Researcher: The target is a phosphatidic acid phosphatase type 2/haloperoxidase domain-containing protein from Dyadobacter sp. 50-39.

Target sequence: MDRTPQQVKRVEFLGAIGYWPSTELLPNHPEYAQNLKDLFFEGSEILGNTCTADQYPRTATLLKGIMRDMRIMEFTIKYHYNRPRPYHLEPTLKPLTRIGSPSFASGHTLWAFLQAYTWSELLPQRRNEFIKLAEEIRRSREILGIHYPSDNEAARQISHKMLTYYFANKEFLKDFEAASVEWKTYK

Starting binder: MKEEEVDTLKEMIKYAKRKGLLTYAPPEFMKMLDDFIENGFIKKNKNKKKMTKKEVEKLMKKLFGV

The predicted pose of the binder on its target:
Amino acid sequence: MDRTPQQVKRVEFLGAIGYWPSTELLPNHPEYAQNLKDLFFEGSEILGNTCTADQYPRTATLLKGIMRDMRIMEFTIKYHYNRPRPYHLEPTLKPLTRIGSPSFASGHTLWAFLQAYTWSELLPQRRNEFIKLAEEIRRSREILGIHYPSDNEAARQISHKMLTYYFANKEFLKDFEAASVEWKTYK
Amino acid sequence: MKEEEVDTLKEMIKYAKRKGLLTYAPPEFMKMLDDFIENGFIKKNKNKKKMTKKEVEKLMKKLFGV
């Protein structure tokens, strides 16, 4: 695979800003304010640096809630299935990074599509941009050599299933409607 | 005496509910997802890792800090 320095830099950036340990979203964590900014990753990447938790607090509440659920689901799935990563099965593979947790399903991809689908419901006119960014994130996990394509496709479909379940959930709908109000004047 | 191995999915979800880690997803949501995944992406897994309750609790504390 031909990996230019620019491709590697973009791939590493997408991995760094798309991941939060769940403990870092606790209000007393030293990096809490920065982790909230990273929570809006797809929003801020597409809508610009004024798309922040401070400016959109109901949207931040919604995204934090689904991110917390997503982290539980990610690791429960991972340790339930315990799939080895590509470089665990094939020692001659040279990944750009190594991760100790199981391969199935991709956490970055799970979050990327959960965000993209949620943002697409909040801002349908920008759907194609949100989906395109999520697809870029999923491809970055394969370029890094740390996930199978099937880890990523499963993560995308799991994210869609989570969202369909959420729109049948009254507590989620309450928070989603509150977040939607924040975007009524967005052009 | 060895500690009994548990259903990792069930025990991790019980821990998450006990610690208030879930926001919108009820505990049974993971069972529904597990059925969805097994029907579509991974055949029923002969190599699933088995853990004791203590191992699950240690893992969850490491992952989520509680």

Modeller: All structures and binding changes here are computed, not measured in the lab.

Researcher: The first round changes threonine 8 to asparagine, lysine 48 to arginine, leucine 59 to glutamine and phenylalanine 64 to leucine. On the target, Thr8 grazes Tyr79, Lys48 meets His80, Leu59 meets Tyr79, and Phe64 lies against Ser22, Arg71, Ile72 and Phe75. What's your verdict?

Modeller: Unfavourable; predicted binding goes down. Leu64 trades that whole target patch for Leu25, and Gln59 hardly reaches Tyr79. Lost hydrophobic packing may be the cost. The starting design remains the reference.

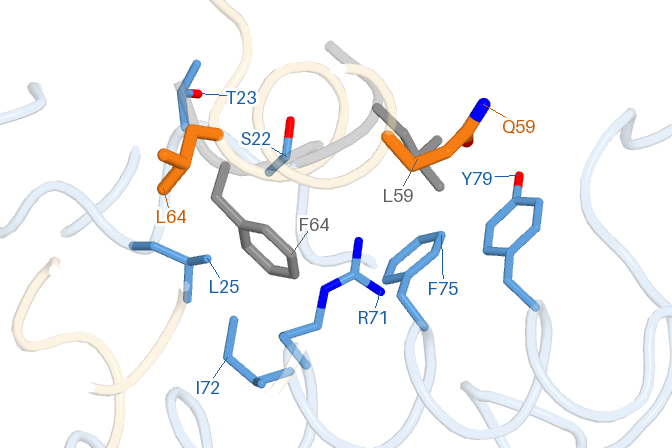
Phenylalanine 64 to leucine and leucine 59 to glutamine near target Ile72, Phe75 and Tyr79, with old side chains gray, new ones orange and target residues blue. Dashes in these pictures mark polar contacts in a single prediction; some don't hold up in repeat predictions, and the text doesn't count them.

Researcher: Rate leucine 9 to proline, phenylalanine 29 to glutamine, lysine 44 to proline and leucine 63 to isoleucine. Leu9 touches target Thr76 and His80; Phe29, Met73, Met162 and Tyr165; Leu63, Ser22 and Phe75. Lys44 has no stable partner.

Modeller: Positive for predicted affinity, so this becomes the reference. Pro44 settles against target His80 and Tyr81, and the binder's Met12 and Met51 gain Tyr79. That may outweigh the contacts shed at the other three mutated positions, though no single mutation can be credited.

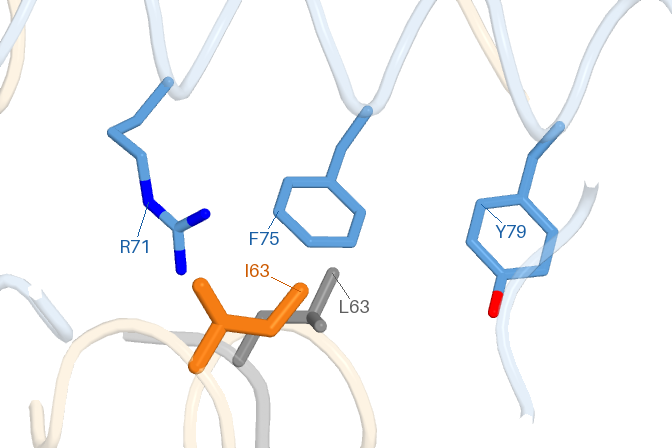
Leucine 63 to isoleucine beside target Arg71, Phe75 and Tyr79.

Researcher: Would asparagine 45 to proline with leucine 59 to alanine disrupt binding? Asn45 hydrogen-bonds to the target backbone at Tyr81 and Asn82, and Leu59 rests on Tyr79.

Modeller: Yes, in the prediction. Pro45 packs against target Tyr81, Arg83 and Phe104 but cannot donate hydrogen bonds, while Ala59 seems too short to reach Tyr79. Either loss could matter.

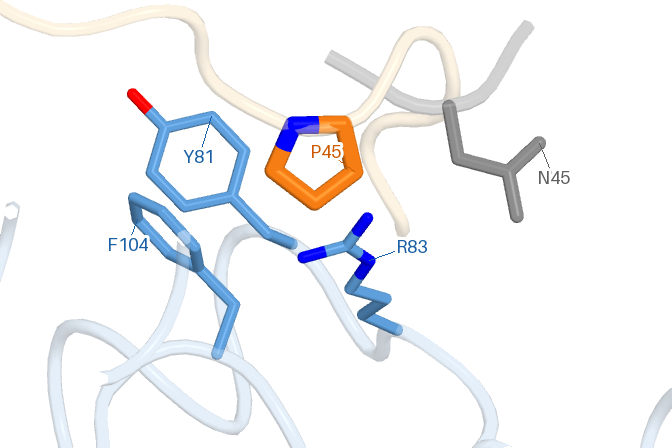
Asparagine 45 to proline near target Tyr81, Arg83 and Phe104, with the old binder laid onto the new pose.

Researcher: How would the binder fare with threonine 23 to serine, alanine 25 to methionine and proline 26 to threonine? Thr23 hydrogen-bonds to target Gly65, Arg68 and Asp69, Ala25's backbone bonds to Asp69, and Pro26 brushes Asn169.

Modeller: Likely better than the reference, which it replaces. Ser23 gives up Arg68 and Thr26 has no lasting contact, but Met25 keeps its backbone bond and extends to target Met162, Tyr165 and Tyr166. A long, flexible nonpolar chain plausibly fills space that alanine leaves empty.

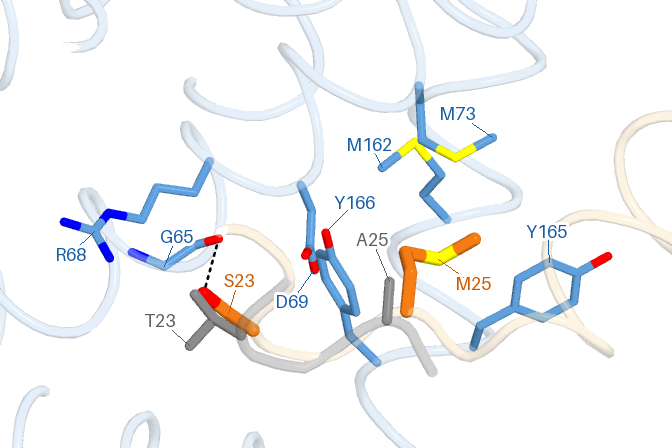
Alanine 25 to methionine and threonine 23 to serine among target Gly65, Asp69, Met162, Tyr165 and Tyr166.

Researcher: Evaluate methionine 25 to glutamate, aspartate 34 to glutamate, phenylalanine 36 to tyrosine and leucine 59 to isoleucine. Met25 holds that patch, Asp34 hydrogen-bonds to target Tyr81, Phe36 lies on Gln157 and Lys161, and Leu59 on Tyr79.

Modeller: A far worse binder, as modelled. The pose shifts, Glu25 and Glu34 lose those contacts, and Tyr36 moves to target Ile158. A carboxylate probably suits neither the nonpolar patch nor the neighbouring target Asp69.

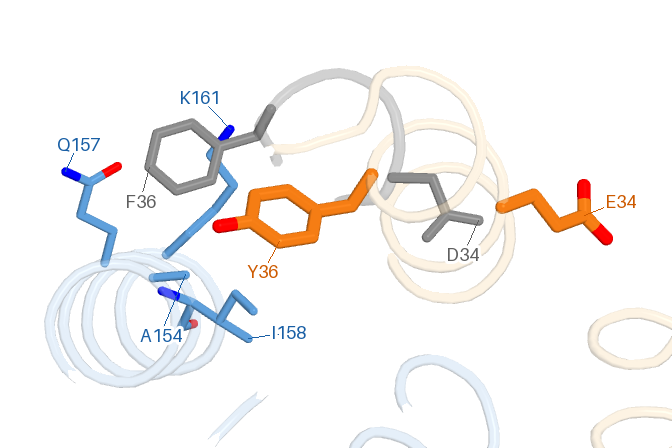
Phenylalanine 36 to tyrosine and aspartate 34 to glutamate, with target Gln157, Ile158 and Lys161 and the old binder laid onto the new pose.

Researcher: What's your verdict on aspartate 34 to asparagine, phenylalanine 36 to lysine, isoleucine 42 to leucine and lysine 48 to glutamate? Asp34 and Phe36 sit as before, Ile42 touches target Tyr81, Arg83 and Phe104, and Lys48 touches Asn82.

Modeller: Strongly unfavourable; predicted binding falls. Glu48 gains a salt bridge to target Arg83 and hydrogen bonds to Ser150, but in a displaced pose where Asn34 loses Tyr81 and Lys36 has no steady partner. The new polar contacts apparently cannot repay those losses.

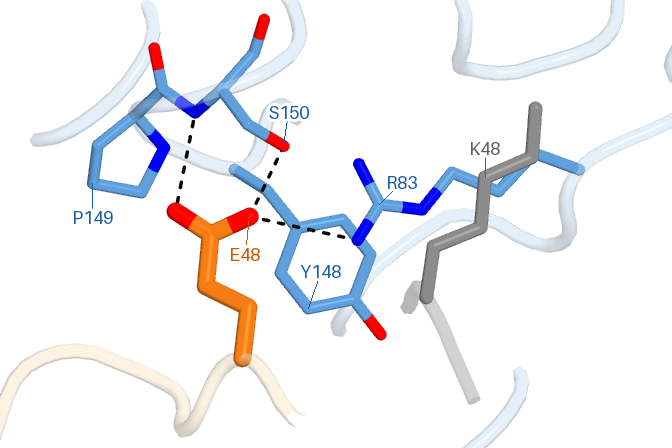
Lysine 48 to glutamate near target Arg83, Tyr148 and Ser150, with the old binder laid onto the new pose.

Researcher: Rate tyrosine 24 to glutamate, phenylalanine 41 to tryptophan and methionine 51 to glutamine. Tyr24 nestles among target Gly65, Tyr166, Glu171 and Phe172 and hydrogen-bonds to Asp175. Phe41 touches Phe104, Glu153, Ala154 and Gln157; Met51 touches Tyr79.

Modeller: Very negative, most likely, with no reliable pose emerging. I suspect Glu24, which replaces a ring with a negative charge beside the target's acidic Glu171 and Asp175.

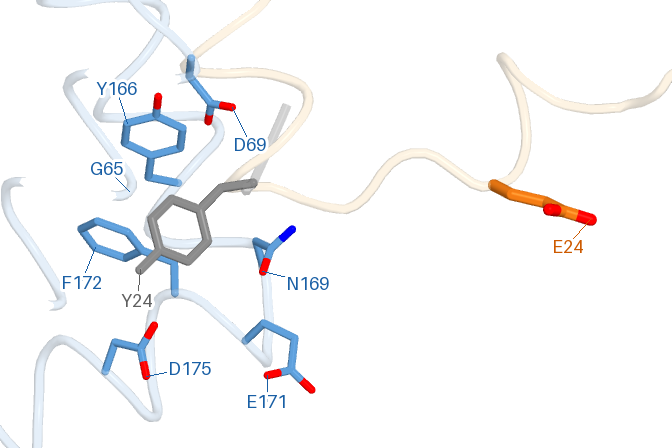
Tyrosine 24 to glutamate near target Tyr166, Glu171, Phe172 and Asp175, with the variant laid onto the earlier pose.

Researcher: Would alanine 16 to leucine with phenylalanine 36 to isoleucine disrupt binding? Ala16 touches target Ile72, and Phe36 covers Gln157 and Lys161.

Modeller: Yes, severely, by prediction. Leu16 keeps target Ile72, but the binder's Leu21 and Leu22 lose it, perhaps crowded out. Ile36 moves to target Ile77, Tyr81 and Ile158. Staying hydrophobic seems insufficient when shape changes.

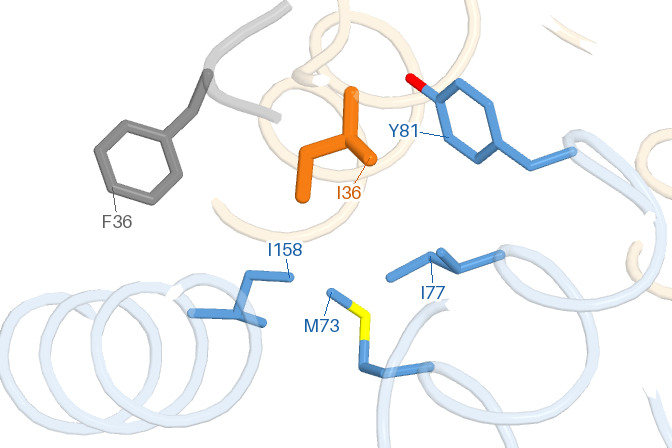
Phenylalanine 36 to isoleucine near target Ile77, Tyr81 and Ile158, with the old binder laid onto the new pose.

Researcher: How would it fare with tyrosine 24 to proline, glutamine 29 to asparagine, isoleucine 42 to valine and phenylalanine 64 to leucine? Tyr24's backbone also bonds to target Asp69 and Asn169. Gln29 touches Tyr165; Ile42, Tyr81, Arg83 and Phe104; Phe64, Ser22, Arg71 and Ile72.

Modeller: Likely far worse than the reference, and its placement is uncertain. Pro24 lacks both the aromatic ring and a backbone NH, which could undo the loop's grip.

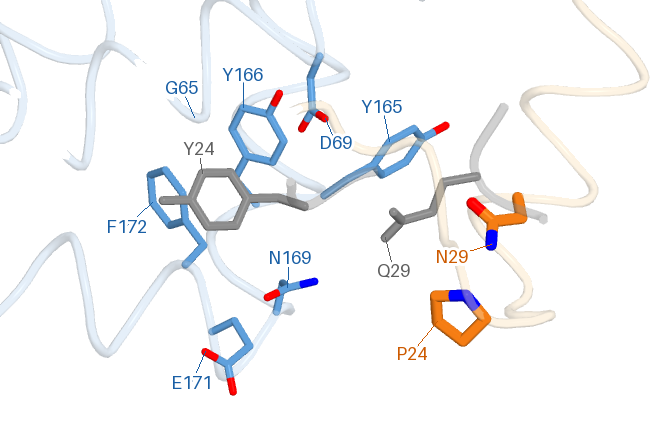
Tyrosine 24 to proline and glutamine 29 to asparagine near target Asp69, Tyr165 and Asn169, with the variant laid onto the earlier pose.

Researcher: Evaluate leucine 21 to glutamate with tyrosine 24 to threonine. Leu21 leans on target Ile72, and Tyr24 occupies its pocket by Phe172.

Modeller: A much worse binder by prediction, with no trustworthy pose. Threonine has a hydroxyl but probably lacks the reach and bulk. Three different Tyr24 replacements sharing this outcome suggest an anchor, although each comes with other mutations.

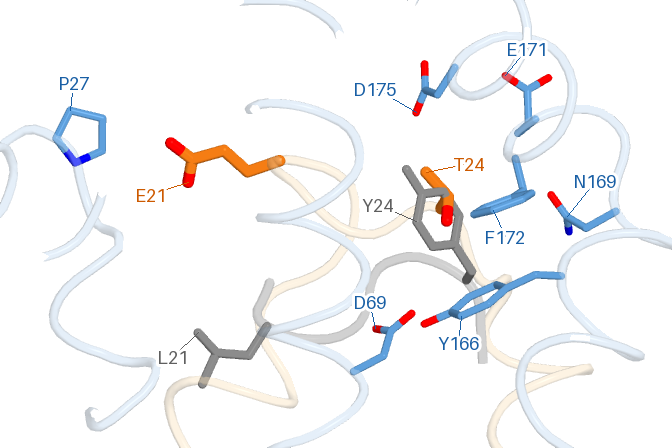
Tyrosine 24 to threonine and leucine 21 to glutamate, with target Asp69, Tyr166, Phe172 and Asp175.

Researcher: What's your verdict on methionine 32 to glutamine, leucine 33 to isoleucine and isoleucine 42 to arginine? Met32 touches target Tyr165; Leu33, Met73, Ile158, Lys161, Met162 and Tyr165; Ile42, Tyr81, Arg83 and Phe104.

Modeller: Neutral; predicted binding is about flat, and the reference stays. Gln32 adds a hydrogen bond to target Tyr165, and Ile33 keeps most of leucine's packing. Arg42 retains Phe104 but brings like charge near Arg83. Gains and losses may cancel.

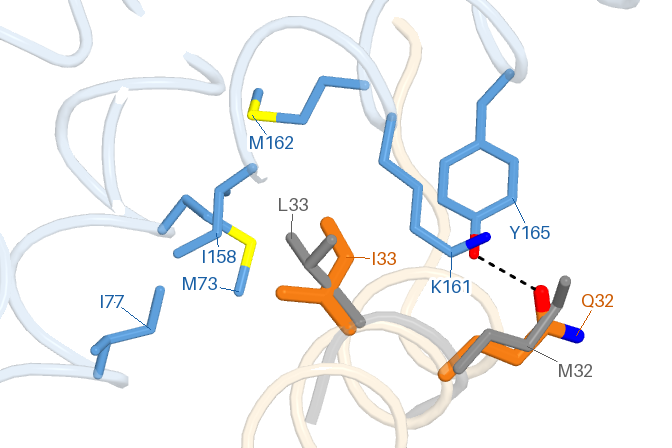
Leucine 33 to isoleucine and methionine 32 to glutamine against target Met73, Ile158, Lys161 and Tyr165.

Researcher: Rate alanine 16 to glutamine, leucine 21 to tyrosine and phenylalanine 64 to valine. All three original residues touch target Ile72, with Phe64 also on Ser22 and Arg71.

Modeller: Strongly negative, most likely. Gln16 holds target Ile72, but Tyr21 only skims it and Val64 leaves the patch. The cluster around Ile72 appears to need closely fitting nonpolar side chains.

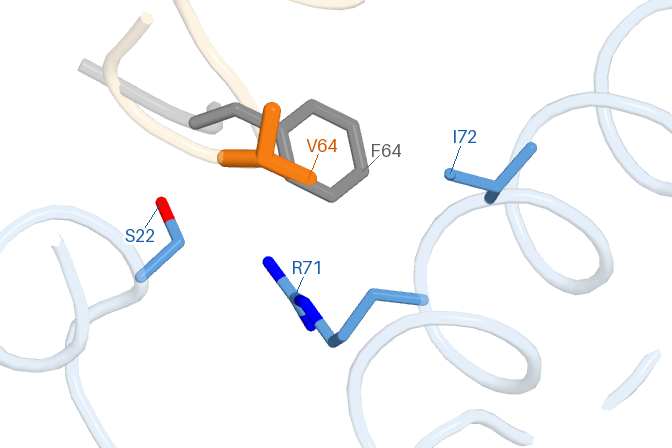
Phenylalanine 64 to valine beside target Ser22, Arg71 and Ile72.

Researcher: Would leucine 21 to alanine, serine 23 to glycine and isoleucine 37 to arginine disrupt binding? Leu21 meets target Ile72, Ser23 bonds to Gly65 and Asp69, and Ile37 sits among Ile77, Tyr81, Phe104 and Ile158.

Modeller: Yes, modelled binding drops sharply and the pose moves. Ala21 loses target Ile72, Gly23 keeps only Asp69, and Arg37 finds no stable contact. That hydrophobic pocket probably cannot accommodate a long, charged chain.

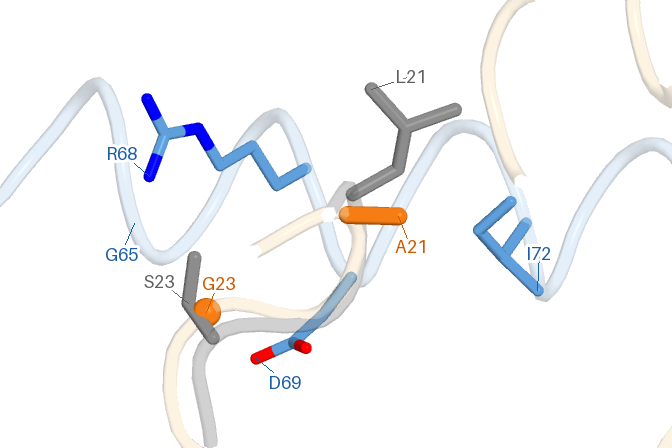
Serine 23 to glycine and leucine 21 to alanine near target Gly65, Arg68, Asp69 and Ile72.

Researcher: How would it fare with isoleucine 37 to valine and proline 44 back to lysine? Ile37 fills that same pocket, and Pro44 touches target His80 and Tyr81.

Modeller: Likely better than the reference, and it is carried forward. Val37 keeps all of isoleucine's partners, Lys44 has none, and the binder's Asp34 gains a hydrogen bond to target His80. Valine may let the helix seat more comfortably, but the two mutations aren't separated.

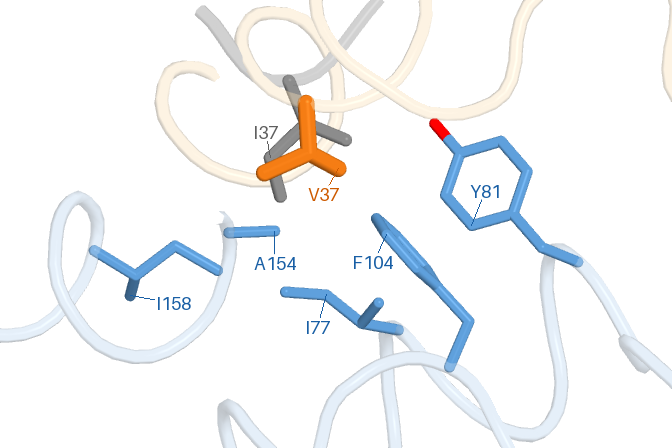
Isoleucine 37 to valine among target Ile77, Tyr81, Phe104 and Ile158.

Researcher: Evaluate methionine 32 to isoleucine with lysine 48 to tyrosine. Met32 now only brushes target Tyr165, while Lys48 lies on His80 and Tyr81.

Modeller: A far worse binder, as computed. Ile32 still brushes target Tyr165, Tyr48 swaps Tyr81 for Asn82, and the binder's Asn47 and Leu21 lose their packing. These modest changes don't fully explain the drop.

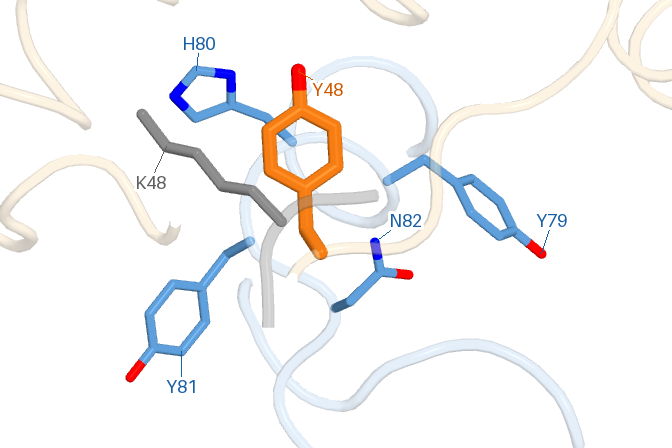
Lysine 48 to tyrosine near target His80, Tyr81 and Asn82.

Researcher: What's your verdict on leucine 33 to methionine, aspartate 34 to glutamate, valine 37 to alanine and lysine 49 to arginine? Leu33 touches target Met73, Lys161 and Tyr165, Asp34 bonds to His80 and Tyr81, Val37 fills its pocket, and Lys49 grazes His80 and Asn82.

Modeller: Unfavourable; expected binding goes down. Met33 packs much as leucine does, but Glu34 loses the bond to target His80 and Ala37 reaches only Phe104. Alanine probably underfills the pocket.

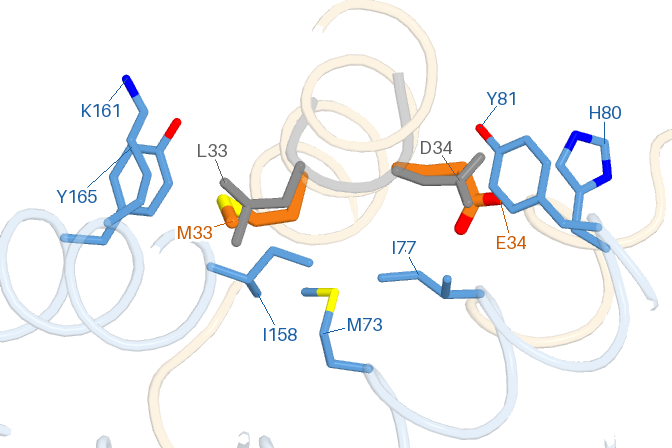
Leucine 33 to methionine and aspartate 34 to glutamate near target Met73, His80, Tyr81 and Lys161.

Researcher: Rate isoleucine 13 to alanine with glutamate 38 to threonine. Ile13 rests on target Thr76, and Glu38 on Tyr81.

Modeller: Very negative for predicted affinity. Thr38 gains a hydrogen bond to target Tyr81, but Ala13 loses Thr76 and the pose shifts. Isoleucine's bulk may help seat the first helix.

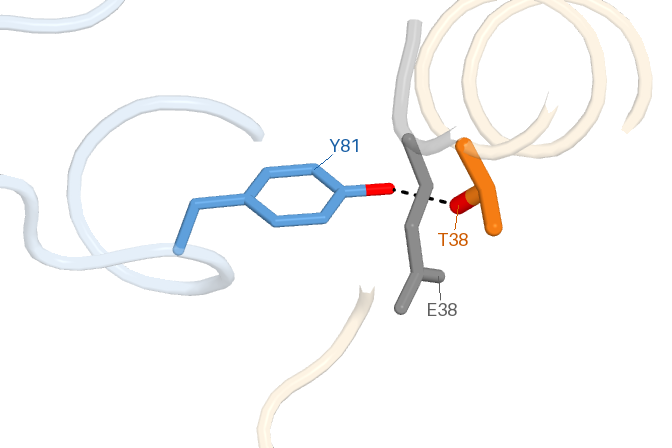
Glutamate 38 to threonine beside target Tyr81.

Researcher: Would methionine 12 to threonine with isoleucine 42 to phenylalanine disrupt binding? Met12 spans target Thr76 and Tyr79, and Ile42 touches Tyr81, Arg83 and Phe104.

Modeller: Yes, heavily, in the prediction. The binder repositions, Thr12 only grazes target Phe75, and Phe42 loses Arg83. Threonine may be too short and polar to replace methionine here.

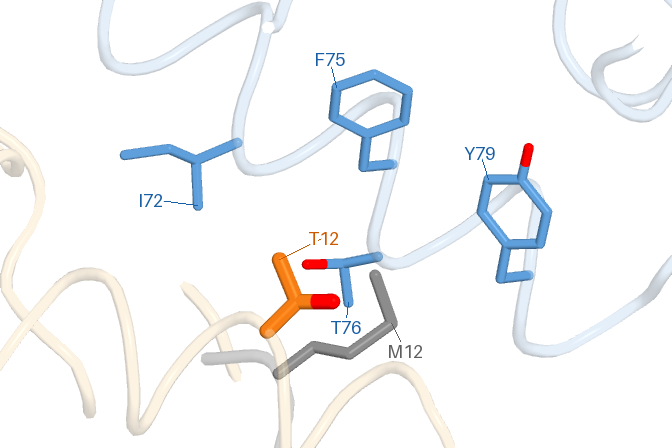
Methionine 12 to threonine near target Phe75, Thr76 and Tyr79.

Researcher: Which design is best overall?

Modeller: The one from round 14, predicted to bind far better than the start, with a confident interface. It carries Pro9, Ser23, Met25, Thr26, Gln29, Val37 and Ile63.

Its sequence: MKEEEVDTPKEMIKYAKRKGLLSYMTPEQMKMLDDFVENGFIKKNKNKKKMTKKEVEKLMKKIFGV

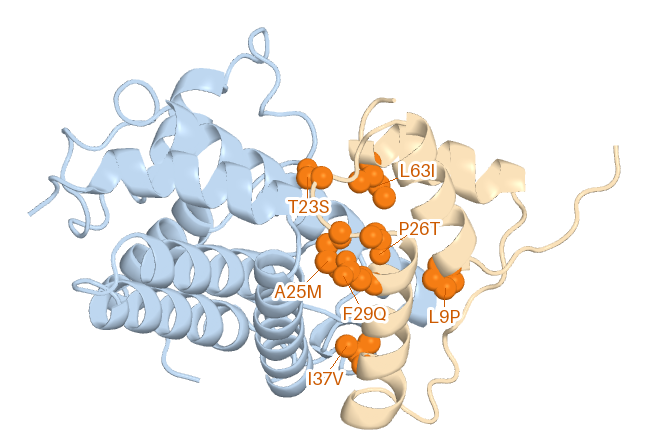
The whole final complex, with the target pale blue, the binder pale orange and side chains that differ from the start as orange spheres.

Researcher: What does this target want from a binder?

Modeller: The mutations come in groups, so each preference is an inference. The predictions favour a loop with Tyr24 beside target Phe172 and Asp175, backbone bonds to Asp69, and nonpolar Met25 reaching Met162, Tyr165 and Tyr166.

Along the target helix from Ile72 to Tyr79, they favour the binder's small Ala16 among hydrophobic Met12, Ile13, Leu21, Leu59 and Phe64. On the binder's second helix, they favour leucine or isoleucine at 33, short acidic Asp34 facing target His80 and Tyr81, phenylalanine at 36 and 41, and a medium branched side chain at 37, preferably valine.

They disfavour replacing Tyr24, putting charge at binder positions 25 or 37, shrinking the hydrophobic contacts around target Ile72 and Thr76, and gaining a polar bond at the expense of the overall fit.